# Mutations in a 64-residue minibinder against CheD

The target was the probable chemoreceptor glutamine deamidase CheD from unclassified Lachnospiraceae.

Target sequence: MSDSIIKVNMADIKICRPPDMLKTLGLGSCVGVVIYDKRSHISGMAHIMLPDSKYINDKENIVTETNRAKFADTAIADMVEMLIKEGAKKHNLVAKIAGGAHMYMYGTYDNQIMHVGERNIEAVEYCLKKLNIKILAKDVGGNYGRTIIFDPEKCILHIRSAQKKNIEI

Starting binder sequence: NKKRIAELLQKIAENDDSGMKNVIEILEIIKDKDPDVETSLQKIFLELLPSYWLAKALKEEVEQ

Predicted complex (target, then binder):
Amino acid sequence: MSDSIIKVNMADIKICRPPDMLKTLGLGSCVGVVIYDKRSHISGMAHIMLPDSKYINDKENIVTETNRAKFADTAIADMVEMLIKEGAKKHNLVAKIAGGAHMYMYGTYDNQIMHVGERNIEAVEYCLKKLNIKILAKDVGGNYGRTIIFDPEKCILHIRSAQKKNIEI
Amino acid sequence: NKKRIAELLQKIAENDDSGMKNVIEILEIIKDKDPDVETSLQKIFLELLPSYWLAKALKEEVEQ
């Protein structure tokens, strides 16, 4: 009997099948994106850190083969491709998302880096909509960190934070 | 022991938070005056931010 919890690090993507589960820690402004096939339960989780590769380095293309999972646009595209290669059907894919906490302001500096969480949420939602992947549930925003575990057998995303007790979506 | 590890993780998070506050203060001073330095400081902030959240999450894991 396999009972593994597969850890998804920052800027990483992992795929699993029941009874394995997917876990990621430290969702502050980062967004945890779960995409799964609602029939087969083939599942993926990505830990998105930034909305896209142009966030602050507009003079350099910083997208490489090893950092595609860092950005919402490349990570979601890659995860969908990985799911399909594992046997998932595109039309069965649905999503659940969590994270994107707001960083409180220190002083008067107003720049997009103060809104990374909001920008990540927007980018993830945009990319999923563009791919016609319905977001079934979300627990985003706020000013606290989250840890999430996805159970593909039940298709439940467990969310834990210091501010809120265990939440299931 | 778990208590000491949690204390050290909390200190890591506090250092990251102080670093982010310092970066923002510098950015306020130099706002719109030196784009290359501003970009470099923004990169520092964006490295400290995930470190801060990860340290806090690890502290919670240790305390479970």

All structures and binding outcomes described here were predicted by a computational model, and none was measured experimentally.

## Helix 2 opposite target S29 and M103

Design 1 introduced I26A+L49E into the starting binder. I26, on helix 1, had no steady target contact, while L49, on helix 2, lay against target M103. The modelled interaction became stronger, and this design became the running best. E49 kept the M103 contact and hydrogen-bonded to the backbone and side chain of target S29. Binder W53 also gained contact with target G26 and M103, while binder K43 left target I56. Glutamate probably helped by accepting hydrogen bonds where leucine could not, although it was not tested apart from I26A.

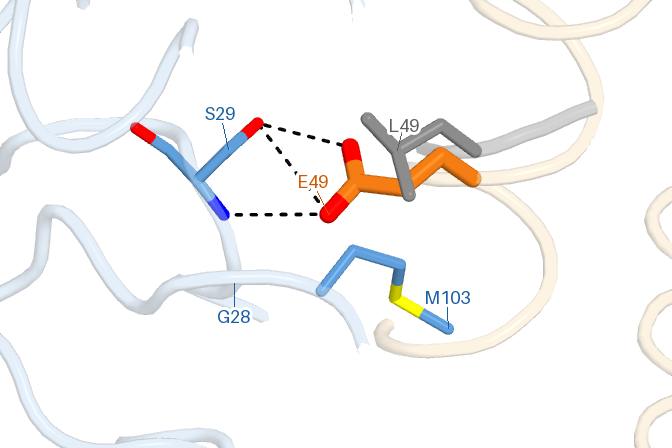
L49E beside target G28, S29 and M103, with the old side chain in gray, the new one in orange and target residues in blue. Only one of the repeated predictions is pictured each time, with dashes for its possible hydrogen bonds; the description keeps to bonds found in a majority of the models.

Design 2 combined K21M+F45Y+E49G. K21 had touched target Y106, F45 had rested on target I113 and M114, and E49 had engaged target S29 and M103. By the model, this variant was far less likely to bind, and it was discarded. It could not be placed reliably on the target, so its contacts were unknown. Glycine removes the carboxylate and tends to destabilize helices, but the other mutations may have contributed.

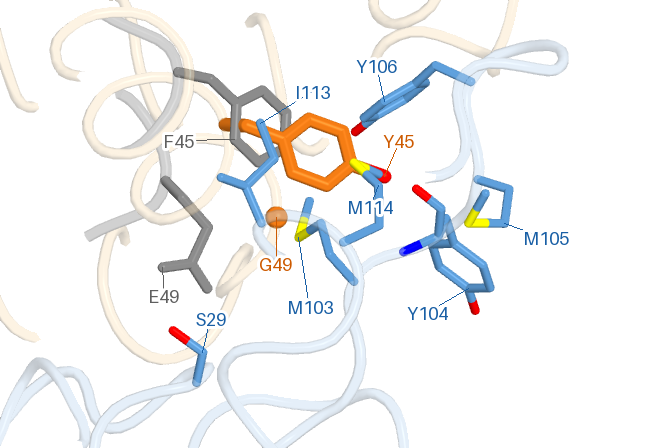
F45Y+E49G laid onto the earlier design's pose, near target S29, M103, Y106, I113 and M114.

Design 3 carried E49Q+L54K+E60M. E49 had hydrogen-bonded to target S29, whereas L54 had only grazed target M10, L25 and G26, and binder E60 had brushed target R160 and A162. The modelled interaction weakened, leaving design 1 in place. Q49 still contacted S29 and M103 but lost the S29 backbone bond. K54 met target L25, which binder E61 no longer touched, and M60 lay along target R160, S161 and A162. A neutral amide may suit S29 less well than a carboxylate, a loss the added packing apparently did not offset.

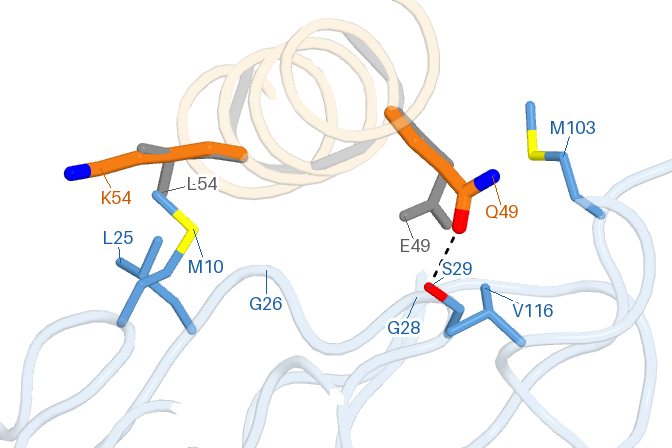
E49Q+L54K with target M10, L25, G26, S29 and M103.

## The target's Y109 loop and K23–G26 strand

In design 4, E28L+L54S replaced a glutamate that had touched target G107 and Y109 and hydrogen-bonded to the T108 side chain and the T108 and Y109 backbone. L54 had loosely bordered target M10, L25 and G26. The model rated binding less likely, and neither mutation was kept. L28 retained only packing against Y109, S54 remained marginal, and binder E61 lost target L25. The inability of a leucine side chain to hydrogen-bond to the loop was a plausible cause.

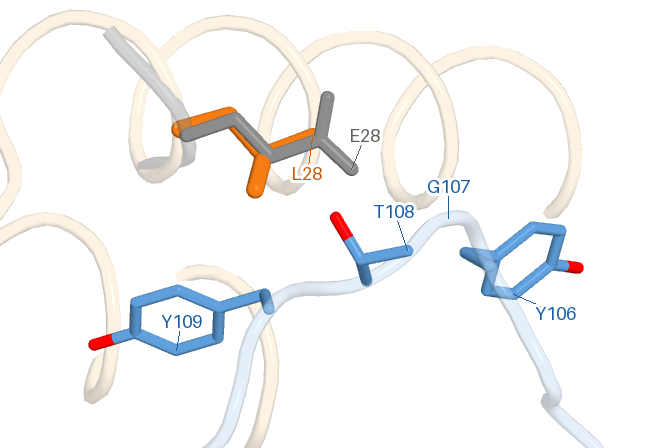
E28L beside target Y106, G107, T108 and Y109.

Design 5 tested E38D+E61R. E38 had hydrogen-bonded to target Y109, and E61 had formed salt bridges with target K23 and R160 while touching L25. Predicted binding became far less likely, and the pair was dropped. No dependable bound arrangement emerged. Arginine would face positively charged neighbours and the shorter aspartate might not reach Y109, so either could have been responsible.

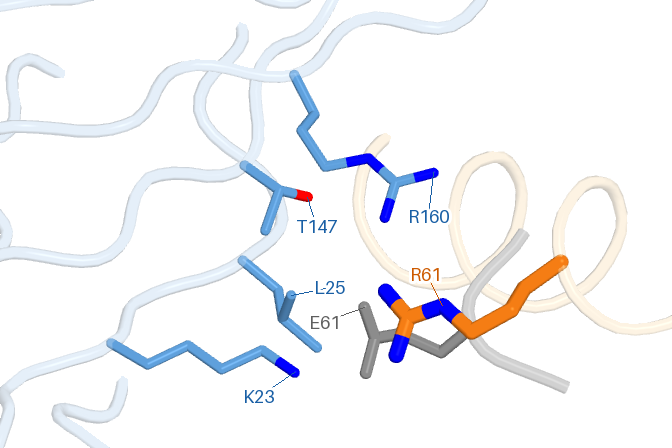
E61R with target K23, L25, T147 and R160.

Design 6 paired W53Q+E61D. The W53 ring had covered target G26, G28, M103, Y144 and G145, and E61 had contacted target K23, R160 and L25. The modelled interaction was essentially unchanged, so design 1 remained the running best. Q53 touched only the glycines G26 and G28, and D61 preserved the salt bridges without reaching L25. Packing shifted elsewhere, with binder M20 and F45 meeting target Y104. The retained charge and this rearrangement may have compensated for the missing ring.

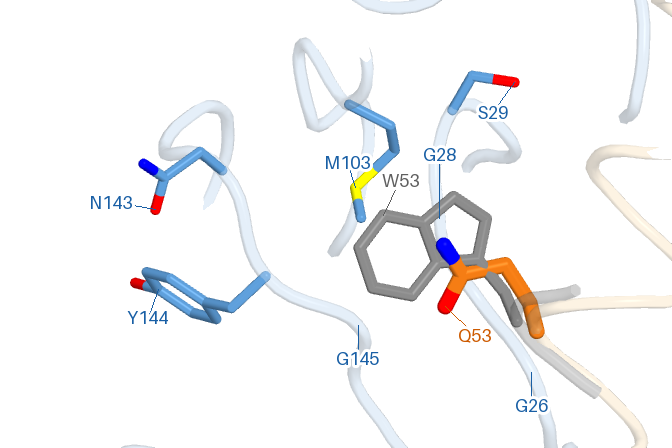
W53Q with target G26, G28, M103, Y144 and G145.

## Flanks of helix 2 and the binder loop

Design 7 contained K43R+A57E. K43 had formed salt bridges with target D58 and E60, and A57 had sat against target L25. A weaker modelled interaction ruled the design out. R43 kept the bridge to target E60 and touched I56 but lost D58. E57 hydrogen-bonded to target T147 and contacted G26, G145 and R146, while binder W53 lost target G26. The missing bridge, or crowding by a larger residue one helical turn from W53, may have outweighed the gains.

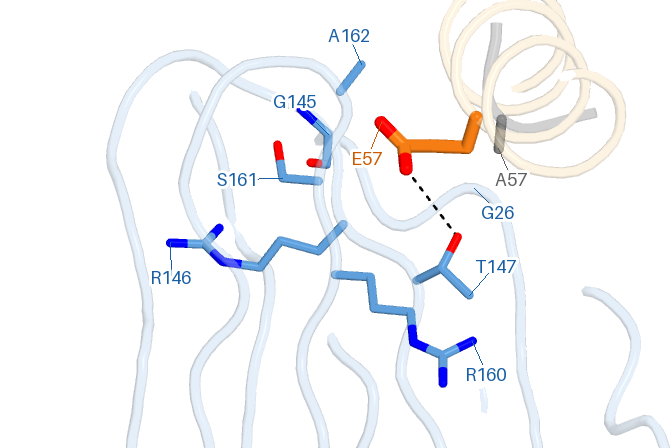
A57E with target G26, G145, R146 and T147.

Design 8 made the mutations K31Q+L58I. K31, in the binder loop, had leaned on target Y109, and L58 on target L25. The variant was less likely to bind, according to the model, and was not retained. Each new side chain only skimmed its former partner. Glutamine is shorter than lysine, and isoleucine branches closer to the backbone than leucine, so both may have lacked the necessary reach.

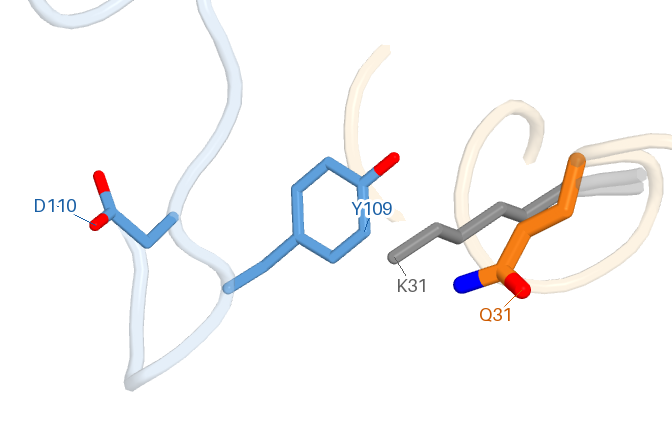
K31Q beside target Y109 and D110.

Design 9 introduced P50V+L54R. P50 had nestled against target M10 and M49, with L54 at the fringe of target M10, L25 and G26. The modelled interaction grew weaker, and the running best stood. V50 held M10 but not M49, and R54 made only glancing contact. Binder F45 and E61 also lost target I113 and L25, respectively. The compact proline ring may have fitted the methionines better, and arginine found no acidic partner on this largely nonpolar patch.

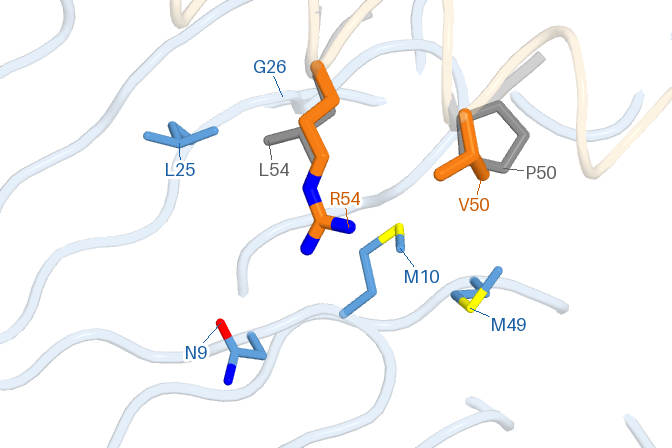
P50V+L54R with target N9, M10, L25, G26 and M49.

Design 10 combined L58F+E61R near the end of helix 2. Both original residues had touched target L25, and E61 had also paired with target K23 and R160. The model judged binding far less likely, and the design was set aside. Its position on the target was uncertain. The recurrence of this result with E61R supported charge repulsion as an explanation, although the bulkier F58 could also have interfered.

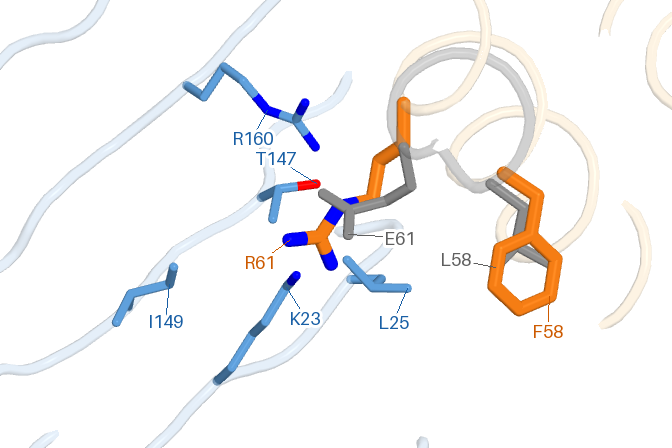
L58F+E61R superimposed on the earlier design's pose, with target K23, L25, T147, I149 and R160.

## Both helices around target M103–V116

Design 11 carried I24L+K43E+E49P. I24 had contacted target Y106, Y109 and M114, K43 had bridged to target D58 and E60, and E49 had bonded to target S29. The predicted likelihood of binding fell sharply, and design 1 was kept. With no trustworthy complex, the reasons could only be surmised. Proline would remove the S29 bonds and could distort the helix next to binder P50, while E43 would confront acidic target residues.

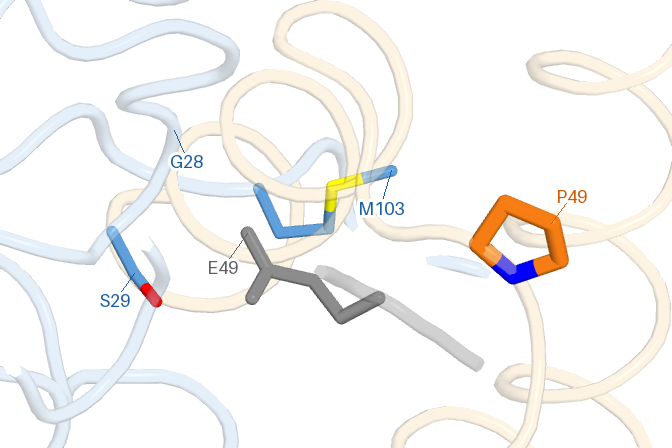
E49P laid onto the earlier design's pose, with target G28, S29 and M103.

Design 12 placed D17K+N22D on helix 1. D17 had hydrogen-bonded to target Y106, and N22 had made no persistent contact. The modelled interaction strengthened, and both mutations joined I26A+L49E in the new running best. Neither new residue steadily touched the target. Instead, binder K43 gained target I56, binder F45 gained target M105, and binder I24 lost target Y106. These contacts did not clearly explain the improvement.

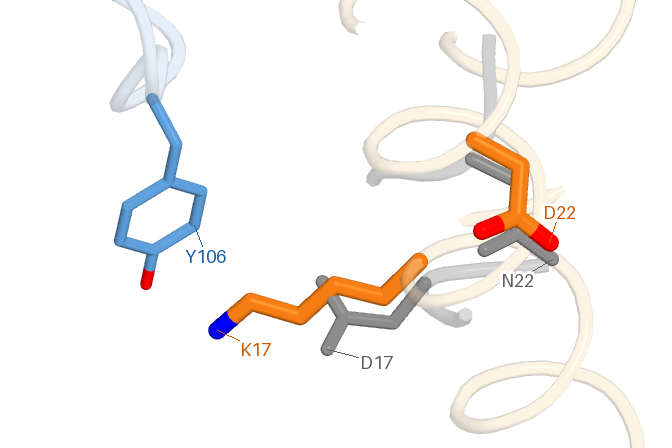
D17K+N22D shown with target Y106.

Design 13 tested L46M+E61Q. L46 had rested against target I56 and I113, and E61 had engaged target K23, R160 and L25. The result was a much weaker modelled interaction, so design 12 stayed. M46 contacted target L50 and V116 instead, Q61 merely brushed K23 and L25, and binder K43 lost its packing against target D58. Loss of the salt bridges at position 61 was a likely contributor, consistent with the aspartate and arginine variants, though L46M may have shared the cost.

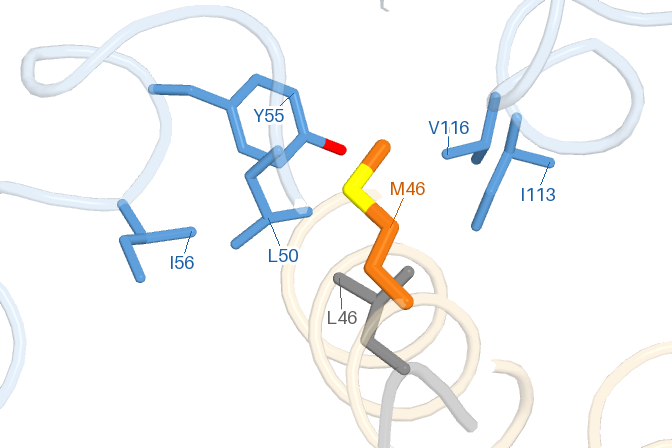
L46M among target L50, Y55, I56, I113 and V116.

Design 14 comprised I24V+I44L+F45L. I24 had touched target Y109 and M114, I44 had lacked a steady partner, and F45 had lain against target M105, I113 and M114. By the model, binding became more likely, and the running best acquired all three mutations. V24 contacted target Y106, G107 and M114, L45 met target M103, and L44 remained without steady contact. Binder K31 gained a salt bridge and a backbone hydrogen bond with target D110, while binder M20 and Y52 left M103. Smaller hydrophobic residues at 24 and 45 may have let the target loop settle differently, but no mutation was isolated.

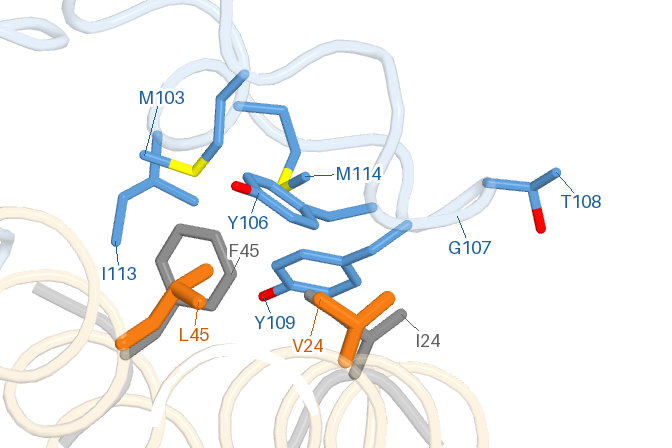
I24V+F45L with target M103, Y106, G107, Y109, I113 and M114.

## Polar contacts near target N57 and T108

Design 15 introduced E28Q+T39K+A57Q. E28 had hydrogen-bonded to target T108 and touched Y109, and T39 had bonded to the backbone of target N57 and touched D58. A57 had grazed target L25, G26 and T147. The modelled interaction weakened greatly, and design 14 was retained. Q28 bonded only to the Y109 backbone, and K39 scarcely reached target N61. Q57 formed hydrogen bonds to T147 and the backbone of target G26 and R146. As in design 7, new bonds at position 57 apparently failed to make up for losses elsewhere.

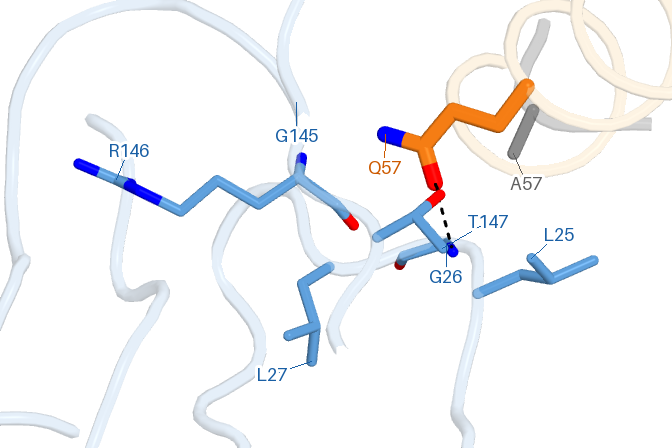
A57Q with target L25, G26, R146 and T147.

Design 16 combined K31P+T39K+E49L. K31 had engaged target Y109 and D110, T39 target N57 and D58, and E49 target S29 and M103. The model found the variant far less likely to bind, and it was not carried forward. No credible placement was obtained. Because the starting binder had formed a modelled interface with L49, the combined removal of polar contacts seemed a better explanation than that reversion alone.

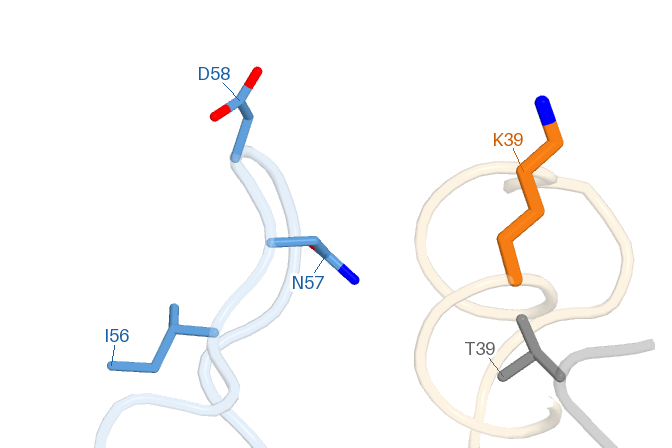
T39K beside target I56, N57 and D58.

Design 17 paired E28I+L45T. E28 had bonded to target T108 and lain against Y109, while L45 had touched target M103. Predicted binding was much less likely, and the running best did not change. The model gave no reliable complex to inspect. Isoleucine cannot supply side-chain hydrogen bonds, and the small, polar threonine would probably cover M103 less well than leucine.

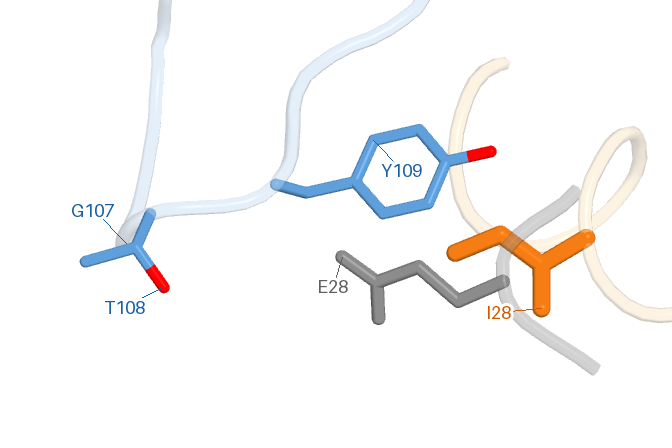
E28I beside target G107, T108 and Y109.

## The interface as a whole

Design 14 was the best overall, carrying D17K+N22D+I24V+I26A+I44L+F45L+L49E. Its modelled interaction was far stronger than that of the starting binder, and its interface was predicted with confidence.

Final binder sequence: NKKRIAELLQKIAENDKSGMKDVVEALEIIKDKDPDVETSLQKLLLELEPSYWLAKALKEEVEQ

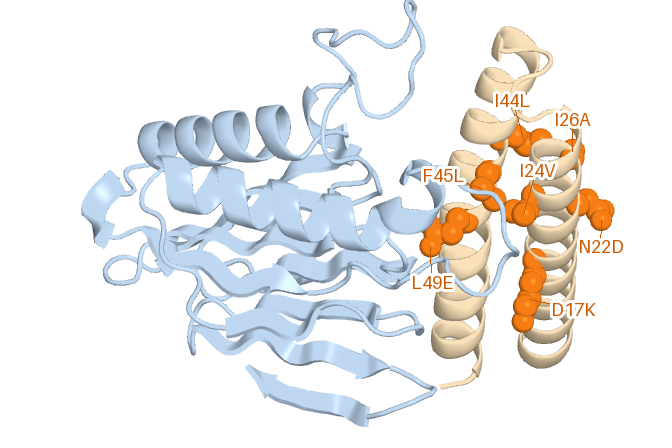
The final complex, with the target in pale blue, the binder in pale orange and side chains that differ from the start as orange spheres.

The predictions favored acidic side chains at three separate binder positions: E28 for hydrogen bonds to target T108, E49 for the backbone and side chain of target S29, and glutamate or perhaps aspartate at 61, near target K23 and R160. Further polar support came from binder K31 and K43, which paired with target D110 and D58, from binder T39 at the target N57 backbone, and from binder E38 and Q42 at target Y109.

Between these sites, the model favored hydrophobic residues of moderate size. Binder V24 fitted against target Y106 and M114, L45 against target M103, and L46 among target L50, I56, I113 and V116. Binder P50 and L54 covered the patch formed by target M10, M49 and L25. Binder W53 lay over a glycine-rich target surface, although glutamine was tolerated there alongside E61D.

The predictions argued against neutral or positive residues at binder position 61, replacement of E28 or E49, polar residues at 54, lysine at 39, and larger polar residues at 57, even when these added hydrogen bonds. Because every design changed several residues together, each of these preferences remained an inference.